The target is pyridoxamine 5'-phosphate oxidase from Actinomycetes.

Target sequence: MTDNSYLDPWLSGRPRAAARQIATRILAGPHLSILSTTNRDGSPQASVIFVKPDGDDLLFSTIEGRRKTLNMQRDPRVSLLVHGLVADGAEFTYAAISGVVELTDDPEDAFHQVMYDLYMGGATPPPEPGAHRLVGRLRPTHIYAPPVDDAASEQH

Starting minibinder sequence: GESSKEKRKKFAKRLIKQLKKAIKNLEKQHPDNPPTFQVAAKEFKKLLKYAEKEASGFFFDFDFD

Every structure and binding outcome here is computed, with designs judged on their predicted interfaces and nothing measured.

## Variant 1: the tail

What happens when the binder's C-terminal tail receives S56G, F64Y and D65E together?

Result: The variant ranks higher and becomes the template, the design on which further substitutions are made. The starting design has no reliable placement on the target. Now Tyr64 rests against the target's Val48, while Glu65 hydrogen-bonds to its Gln45 and lies against Lys68. Gly56 makes no consistent contact. The new contacts may anchor the tail, but no single substitution can take the credit.

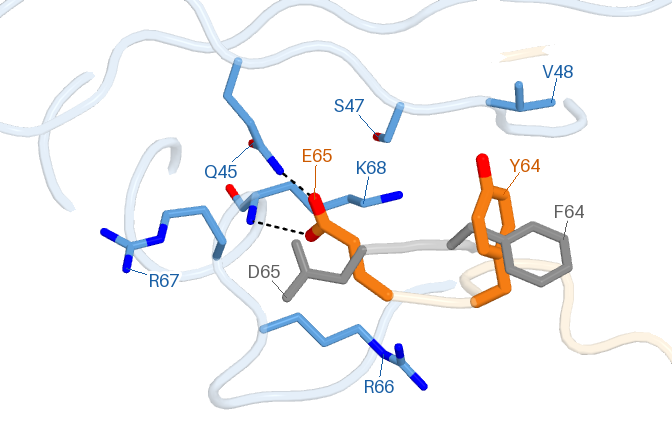
D65E and F64Y near the target's Gln45, Val48 and Lys68, with old side chains gray, new ones orange and target residues blue. Each close-up shows one of several predicted models, with close polar atoms joined by dashes; a bond that most other predictions lack is treated as absent in the text.

## Variant 2: position 37

Can one ring stand in for another, with F37H in the binder's second helix?

Result: Predicted binding is weaker. Phe37 sits against the target's Leu81, Phe92 and Tyr94, whereas the His37 variant cannot be placed reliably. Histidine's smaller, more polar ring probably suits this hydrophobic patch less well.

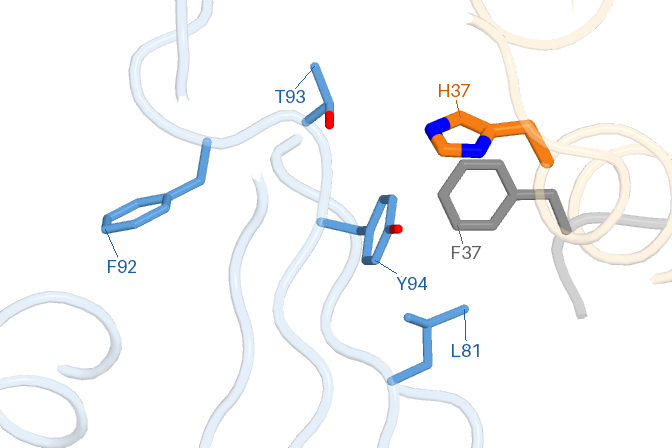
F37H beside the target's Leu81, Phe92 and Tyr94.

## Variant 3: positions 43 and 64

What do two tryptophans do, E43W in the second helix and Y64W in the tail?

Result: This variant ranks far lower. In the template, Glu43 lies against the target's Ile34 and Ala46, and Tyr64 against its Val48. With both replaced, the binding arrangement becomes uncertain. Tryptophan's bulk may be hard to accommodate at either site, or both.

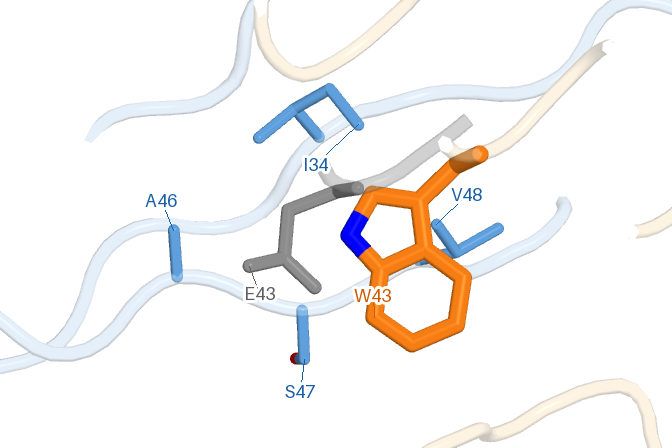
E43W with the target's Ile34, Ala46, Ser47 and Val48.

## Variant 4: position 7

How does K7Q, which removes a charge from the first helix, affect binding?

Result: The variant is predicted to bind more weakly. Lys7 hydrogen-bonds to the backbone of the target's Gly121 and leans on Ala123. With Gln7, no dependable complex emerges. Glutamine can also donate hydrogen bonds, so lysine's reach or charge may be what matters at this target loop.

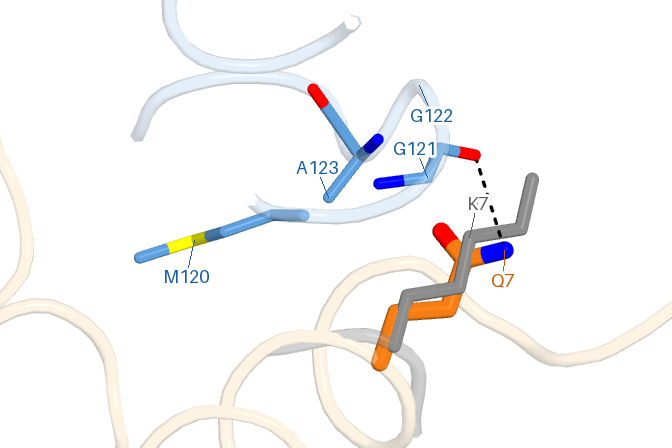
K7Q near the target's Gly121 and Ala123.

## Variant 5: position 15

And if the first helix gains a charge, through L15K?

Result: The ranking falls sharply. Leu15 packs against the target's Phe50, and the Lys15 variant has no reliable placement. A likely reason is that lysine brings a charge, costly to shield from water, into a nonpolar contact.

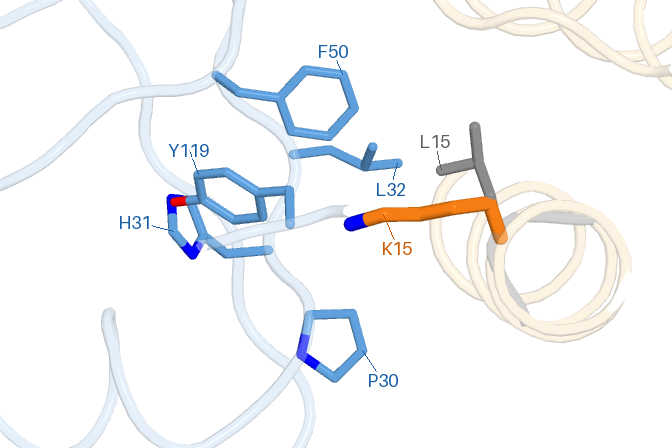
L15K near the target's Pro30, Leu32 and Phe50.

## Variant 6: position 11

What follows from F11M, which keeps a first-helix side chain hydrophobic but removes its ring?

Result: Much weaker binding is predicted. Phe11 nestles among the target's Pro30, Phe50, Tyr119 and Met120, while Met11 leaves the binder's position uncertain. A broad, rigid ring probably fills this site better than a slender, flexible chain.

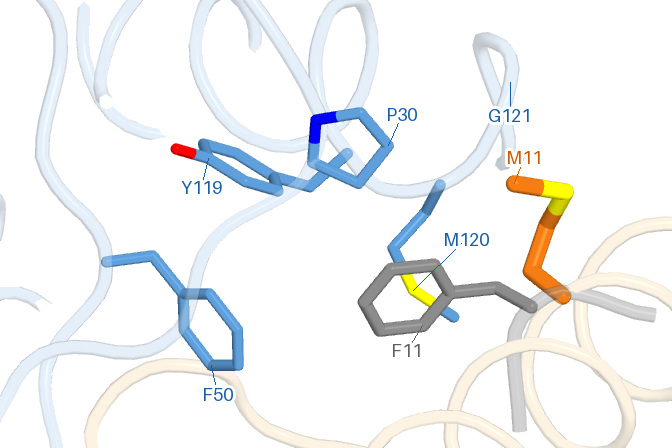
F11M among the target's Pro30, Phe50, Tyr119 and Met120.

## Variant 7: position 60

How does the tail respond to losing a ring, with F60L?

Result: The variant is predicted to bind far more tightly and becomes the template. Like Phe60, Leu60 hydrogen-bonds through its backbone to the target's Tyr116, but the packing against Met120 is gone. Elsewhere, the binder's Ser4 gains a hydrogen bond to the target's Thr124, while its Gln18 and Asp63 lose contact with Pro30 and Lys68, respectively. Leucine may let the tail settle more comfortably, though these contacts do not explain so large a gain.

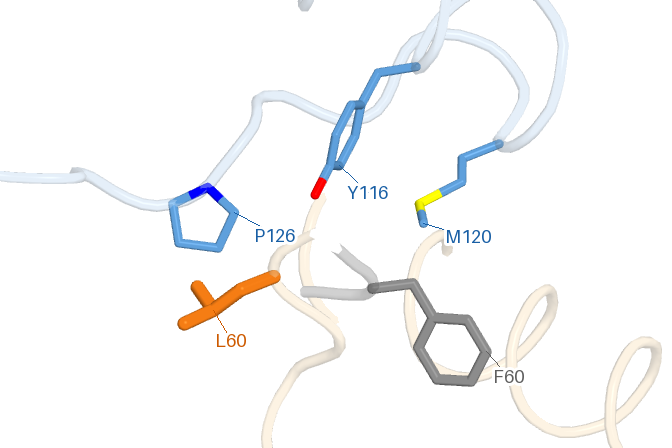
F60L beside the target's Tyr116, Met120 and Pro126.

## Variant 8: position 43

What does shortening an acidic side chain in the second helix do, with E43D?

Result: It ranks far below the template. Glu43 lies along the target's Ile34 and Ala46, and with Asp43 the complex is no longer reliably predicted. The charge is unchanged, which suggests that glutamate's extra methylene group matters for packing or for supporting the helix.

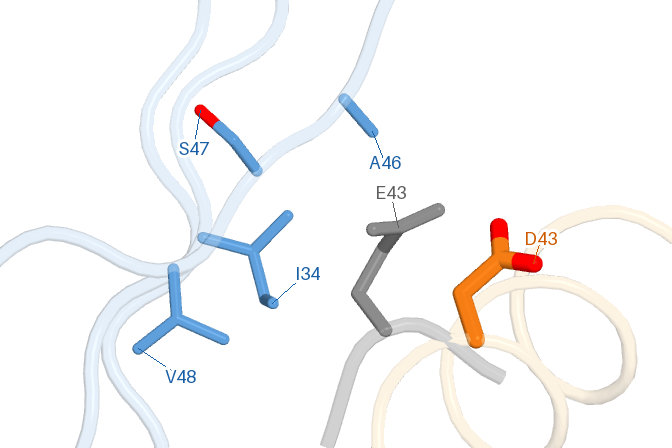
E43D laid onto the earlier design's pose, near the target's Ile34 and Ala46.

## Variant 9: positions 22 and 65

What comes of pairing A22T in the first helix with E65A at the tail's tip?

Result: Predicted binding is much weaker, and the binder's placement becomes uncertain. In the template, Ala22 only grazes the target's Leu32 and His83, and Glu65 just brushes its Arg67. Such light contacts explain little. Threonine's branch might crowd the interface or strain the helix, but its effect cannot be separated from that of E65A.

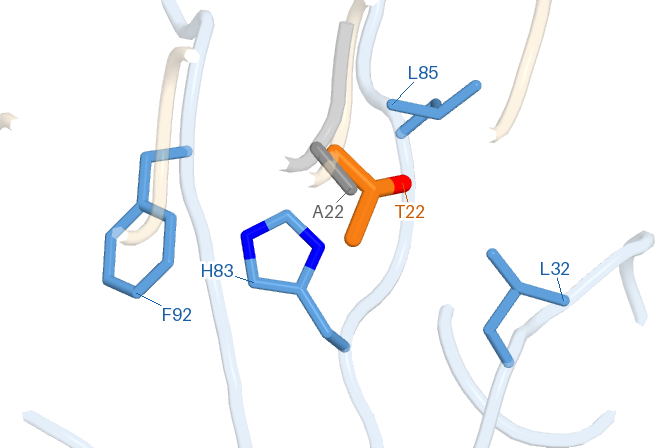
A22T near the target's Leu32 and His83.

## Variant 10: positions 11, 44 and 58

How does the binder fare with three phenylalanines replaced, through F11V, F44Y and F58L?

Result: The variant ranks much lower. Val11 keeps the target's Met120 but loses Phe50 and Tyr119. Tyr44 retains the packing on the target's Leu32, Ile34 and Val48, and adds hydrogen bonds to His83 and the Ser33 backbone. Leu58 loses a faint contact with the target's Pro126.

Elsewhere, the binder's Glu65 engages the target's Arg67, while its Arg14 loses a hydrogen bond to the Tyr119 backbone. Losing the ring at position 11 is a plausible cause, given F11M, but is not isolated here.

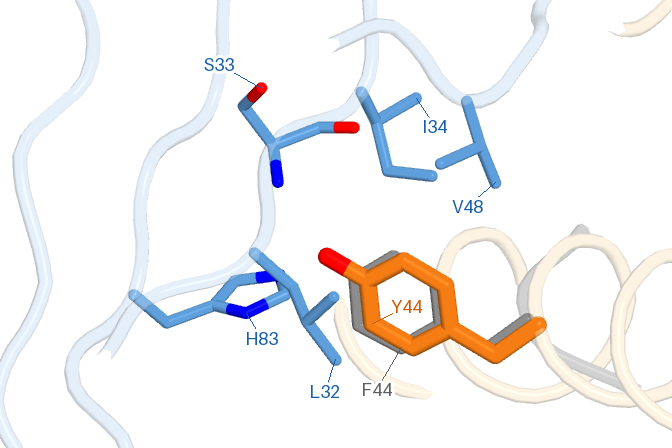
F44Y with the target's Leu32, Ser33, Ile34, Val48 and His83.

## Variant 11: position 19

What is the effect of L19M, a hydrophobic exchange in the first helix?

Result: Binding is predicted to weaken greatly. Leu19 rests on the target's Leu32, but the Met19 variant finds no dependable placement. Hydrophobicity alone seems insufficient, and leucine's particular shape probably matters.

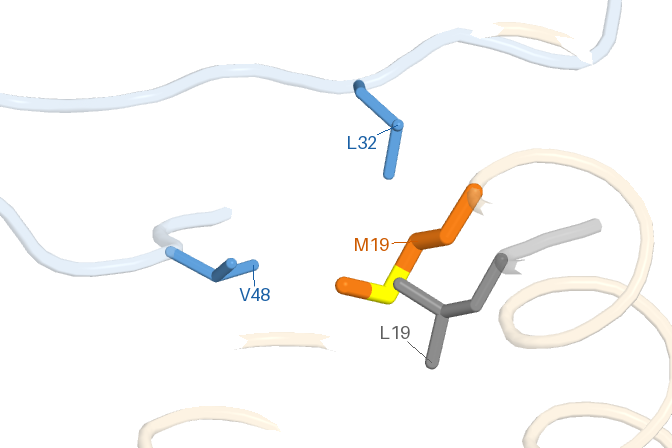
L19M beside the target's Leu32 and Val48.

## Variant 12: positions 4 and 60

What happens with S4P in the first helix and L60M in the tail?

Result: The pair ranks far lower and leaves the complex uncertain. In the template, Ser4 lies against the target's Ala123 and Thr124 and hydrogen-bonds to Thr124, while Leu60's backbone bonds to its Tyr116. Proline lacks serine's hydroxyl and backbone NH, and methionine may seat the tail differently. Either could be responsible.

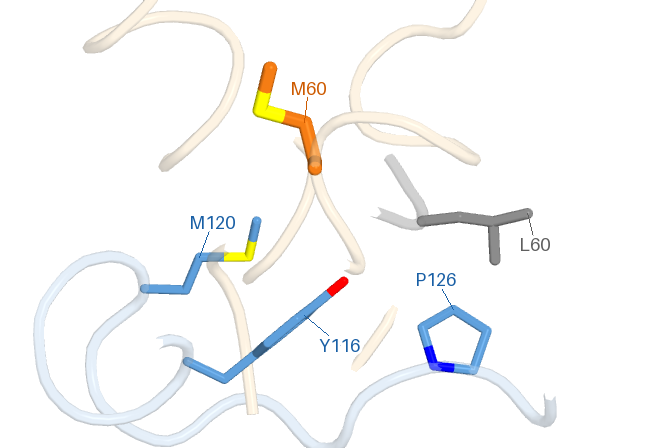
L60M laid onto the earlier design's pose, near the target's Tyr116, Met120 and Pro126.

## Variant 13: position 59

How does a positive charge in the tail, from F59R, change things?

Result: Tighter binding is predicted, and this becomes the template. Phe59 only skims the target's Tyr116. Arg59 lies against its Pro126, hydrogen-bonds to the Pro126 and Pro127 backbone, and forms a salt bridge with Glu128. The binder's Asp61 also gains a backbone hydrogen bond to the target's Arg66, though Ser4 loses a bond to Thr124. Arginine's long, charged side chain appears well matched to this loop's carbonyl groups.

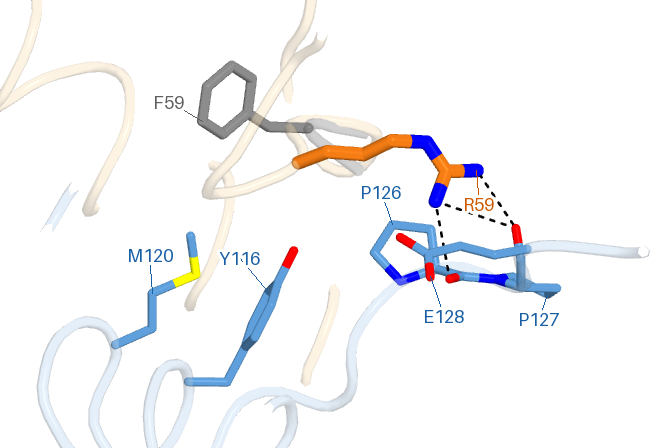
F59R near the target's Pro126, Pro127 and Glu128.

## Variant 14: positions 44 and 62

What do F44M in the second helix and F62Q in the tail do together?

Result: The variant ranks higher and is carried forward as the template. Met44 keeps the packing on the target's Leu32 and Ile34 but gives up Val48. Phe62 has no consistent contact, and Gln62 only brushes the target's Arg66.

The binder's Phe37 gains contact with the target's Leu81, while Glu43 leaves Ile34 and Arg59 loses its salt bridge and its bond to the Pro126 backbone. The contacts do not readily explain the gain, and neither substitution is tested alone.

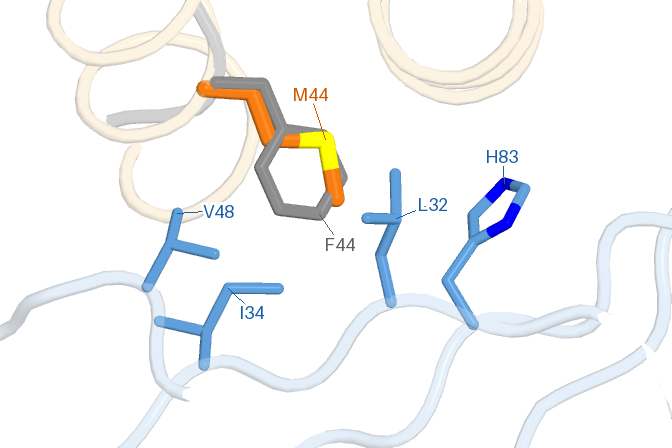
F44M among the target's Leu32, Ile34, Val48 and His83.

## Variant 15: position 40

What does a larger hydrophobic side chain do in the second helix, with A40I?

Result: Predicted binding drops steeply. Ala40 sits against the target's Ile34, whereas Ile40 meets Leu81 and His83. The binder's Gln18, Glu43 and Met44 gain contacts, but its Leu15, Leu19 and Asn25 lose the target's Phe50, Leu32 and His83, respectively. The added bulk probably shifts the binder and loosens the first helix's hold.

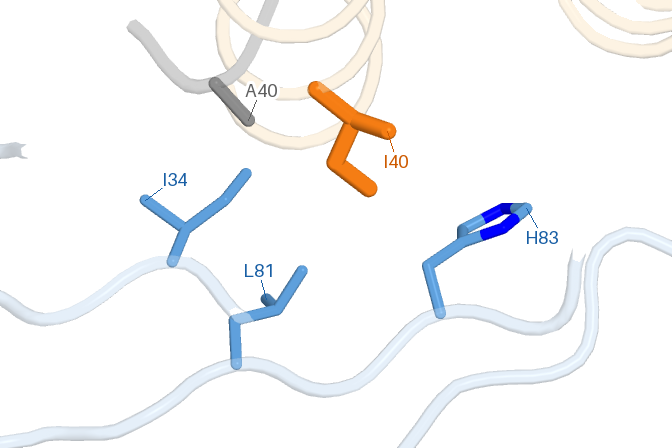
A40I near the target's Ile34, Leu81 and His83.

## Variant 16: position 43

How does E43D behave on the present template?

Result: It ranks lower, though the drop is smaller than before. Like Glu43, Asp43 lies against the target's Ala46 and Ser47, and it adds a hydrogen bond to the Val48 backbone. The contacts alone do not explain the decline. Aspartate's poorer ability to support a helix could contribute on both templates.

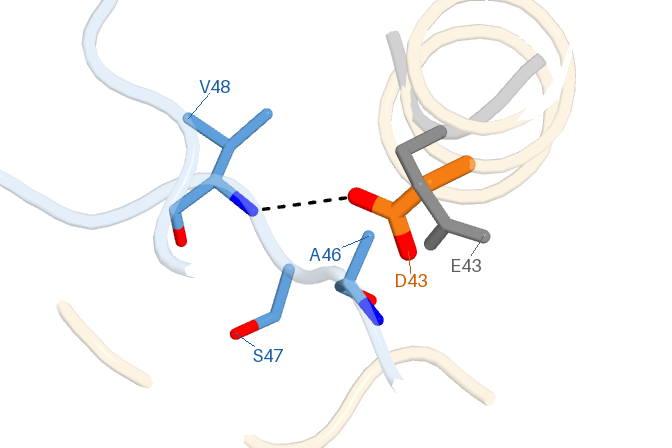
E43D beside the target's Ala46, Ser47 and Val48.

## Variant 17: positions 19, 25 and 43

What if E43D is joined by L19I and N25Q in the first helix?

Result: This combination is predicted to bind much more weakly. Ile19 only grazes the target's Leu32, where Leu19 packs against it. Asn25 touches the target's His83 and Phe92, while Gln25 hydrogen-bonds to His83 and loses Phe92. Asp43 again bonds to the target's Val48 backbone. The looser fit at position 19 agrees with the preference for leucine suggested by L19M, though blame cannot be assigned to one substitution.

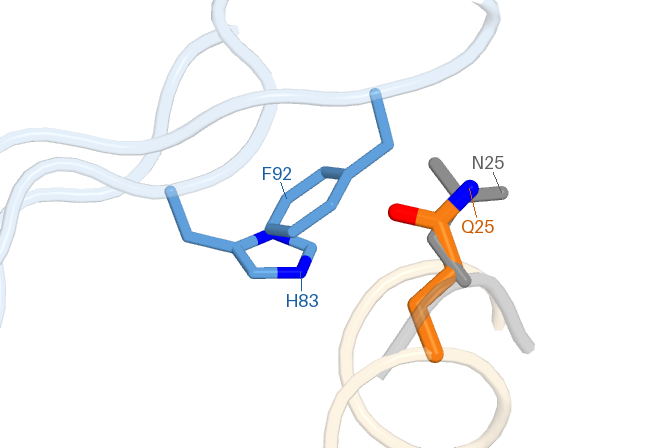
N25Q beside the target's His83 and Phe92.

## Variant 18: positions 4, 25 and 43

And if N25Q and E43D come with S4N instead?

Result: The variant ranks below the template. Asn4 preserves serine's contacts with the target's Ala123 and Thr124. Gln25 hydrogen-bonds to the target's His83 and now packs on Phe92, and Asp43 repeats its bond to Val48. The binder's Arg8 loses contact with the target's Tyr116. Since E43D alone also ranks lower, the other substitutions need not be harmful.

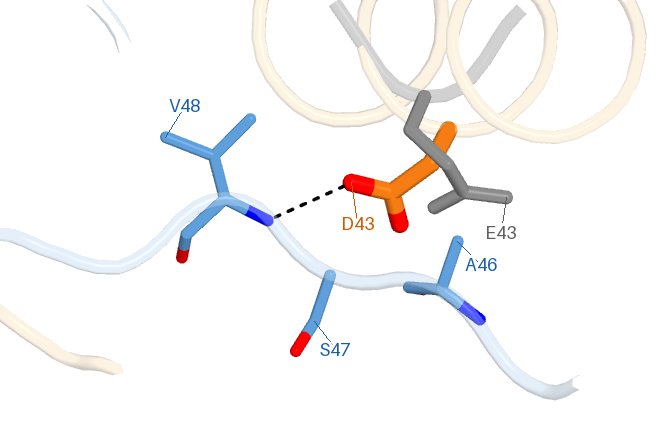
E43D with the target's Ala46, Ser47 and Val48.

## Variant 19: position 47

What does a smaller, polar side chain do in the second helix, with L47T?

Result: The ranking falls a long way. Thr47 still touches the target's Val48, as Leu47 does. However, the binder's Asn25 loses the target's His83, Glu43 loses Ser47, and Tyr64 loses a hydrogen bond to the Val48 backbone. Met44 gains His83 and Arg59 recovers its bonds to Pro126 and Glu128, without rescuing the variant. Threonine probably offers too little nonpolar surface to steady this region.

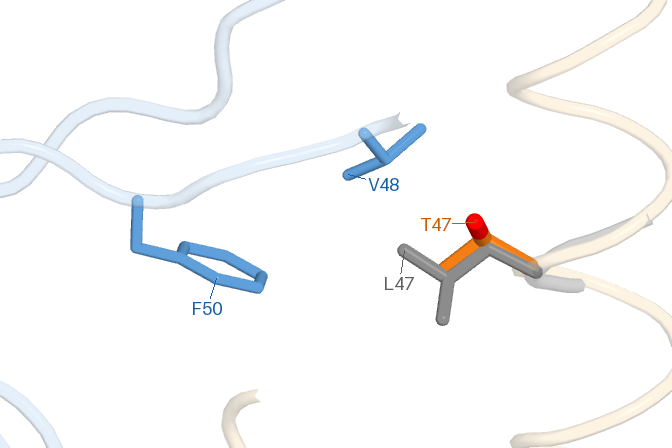
L47T near the target's Val48 and Phe50.

## What the predictions favor

The best design is variant 14, carrying F44M, S56G, F59R, F60L, F62Q, F64Y and D65E. It ranks far above the start, and its interface is confidently predicted.

Final sequence: GESSKEKRKKFAKRLIKQLKKAIKNLEKQHPDNPPTFQVAAKEMKKLLKYAEKEAGGFRLDQDYE

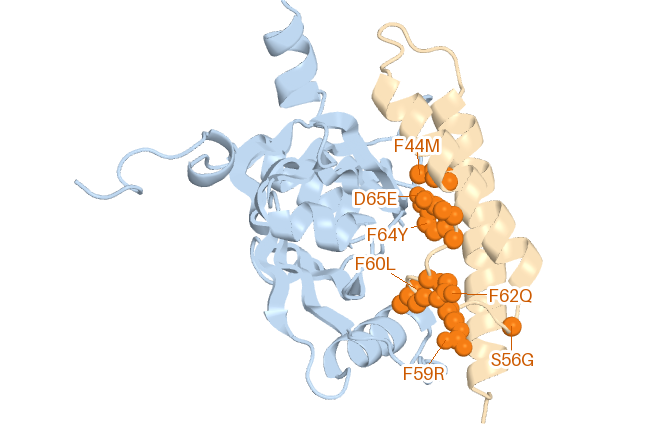
The whole final complex, with the target pale blue, the binder pale orange and side chains that differ from the start as orange spheres.

In the first helix, the predictions favor an aromatic Phe11 against the target's Phe50, Tyr119 and Met120, with Leu15 on Phe50 and Leu19 on Leu32. Long, basic side chains at binder positions 7, 8 and 14 reach the target's backbone at Gly121, Thr124 and Tyr119, although only Lys7 is tested.

In the second helix, they favor Phe37 against the target's Leu81 and Tyr94, a small Ala40 on Ile34, glutamate over aspartate at position 43, and Leu47 on Val48. Met44 is accommodated beside the target's Leu32 and Ile34.

In the tail, they favor Arg59 along the target's Pro126 and Pro127, and Leu60, which in the final complex nestles among the target's Phe50, Met115, Tyr116, Tyr119 and Met120. The binder's acidic Asp61 and Asp63 pair with the target's Arg66, Asp61 also with Arg133, and Tyr64 lies against the target's Ser47 and Val48.

The predictions disfavor polar or charged replacements at binder positions 15, 37 and 47, methionine at 11 or 19, and added bulk at 40. New hydrogen bonds appear in several lower-ranking variants, so they are no substitute for preserving the close hydrophobic fit.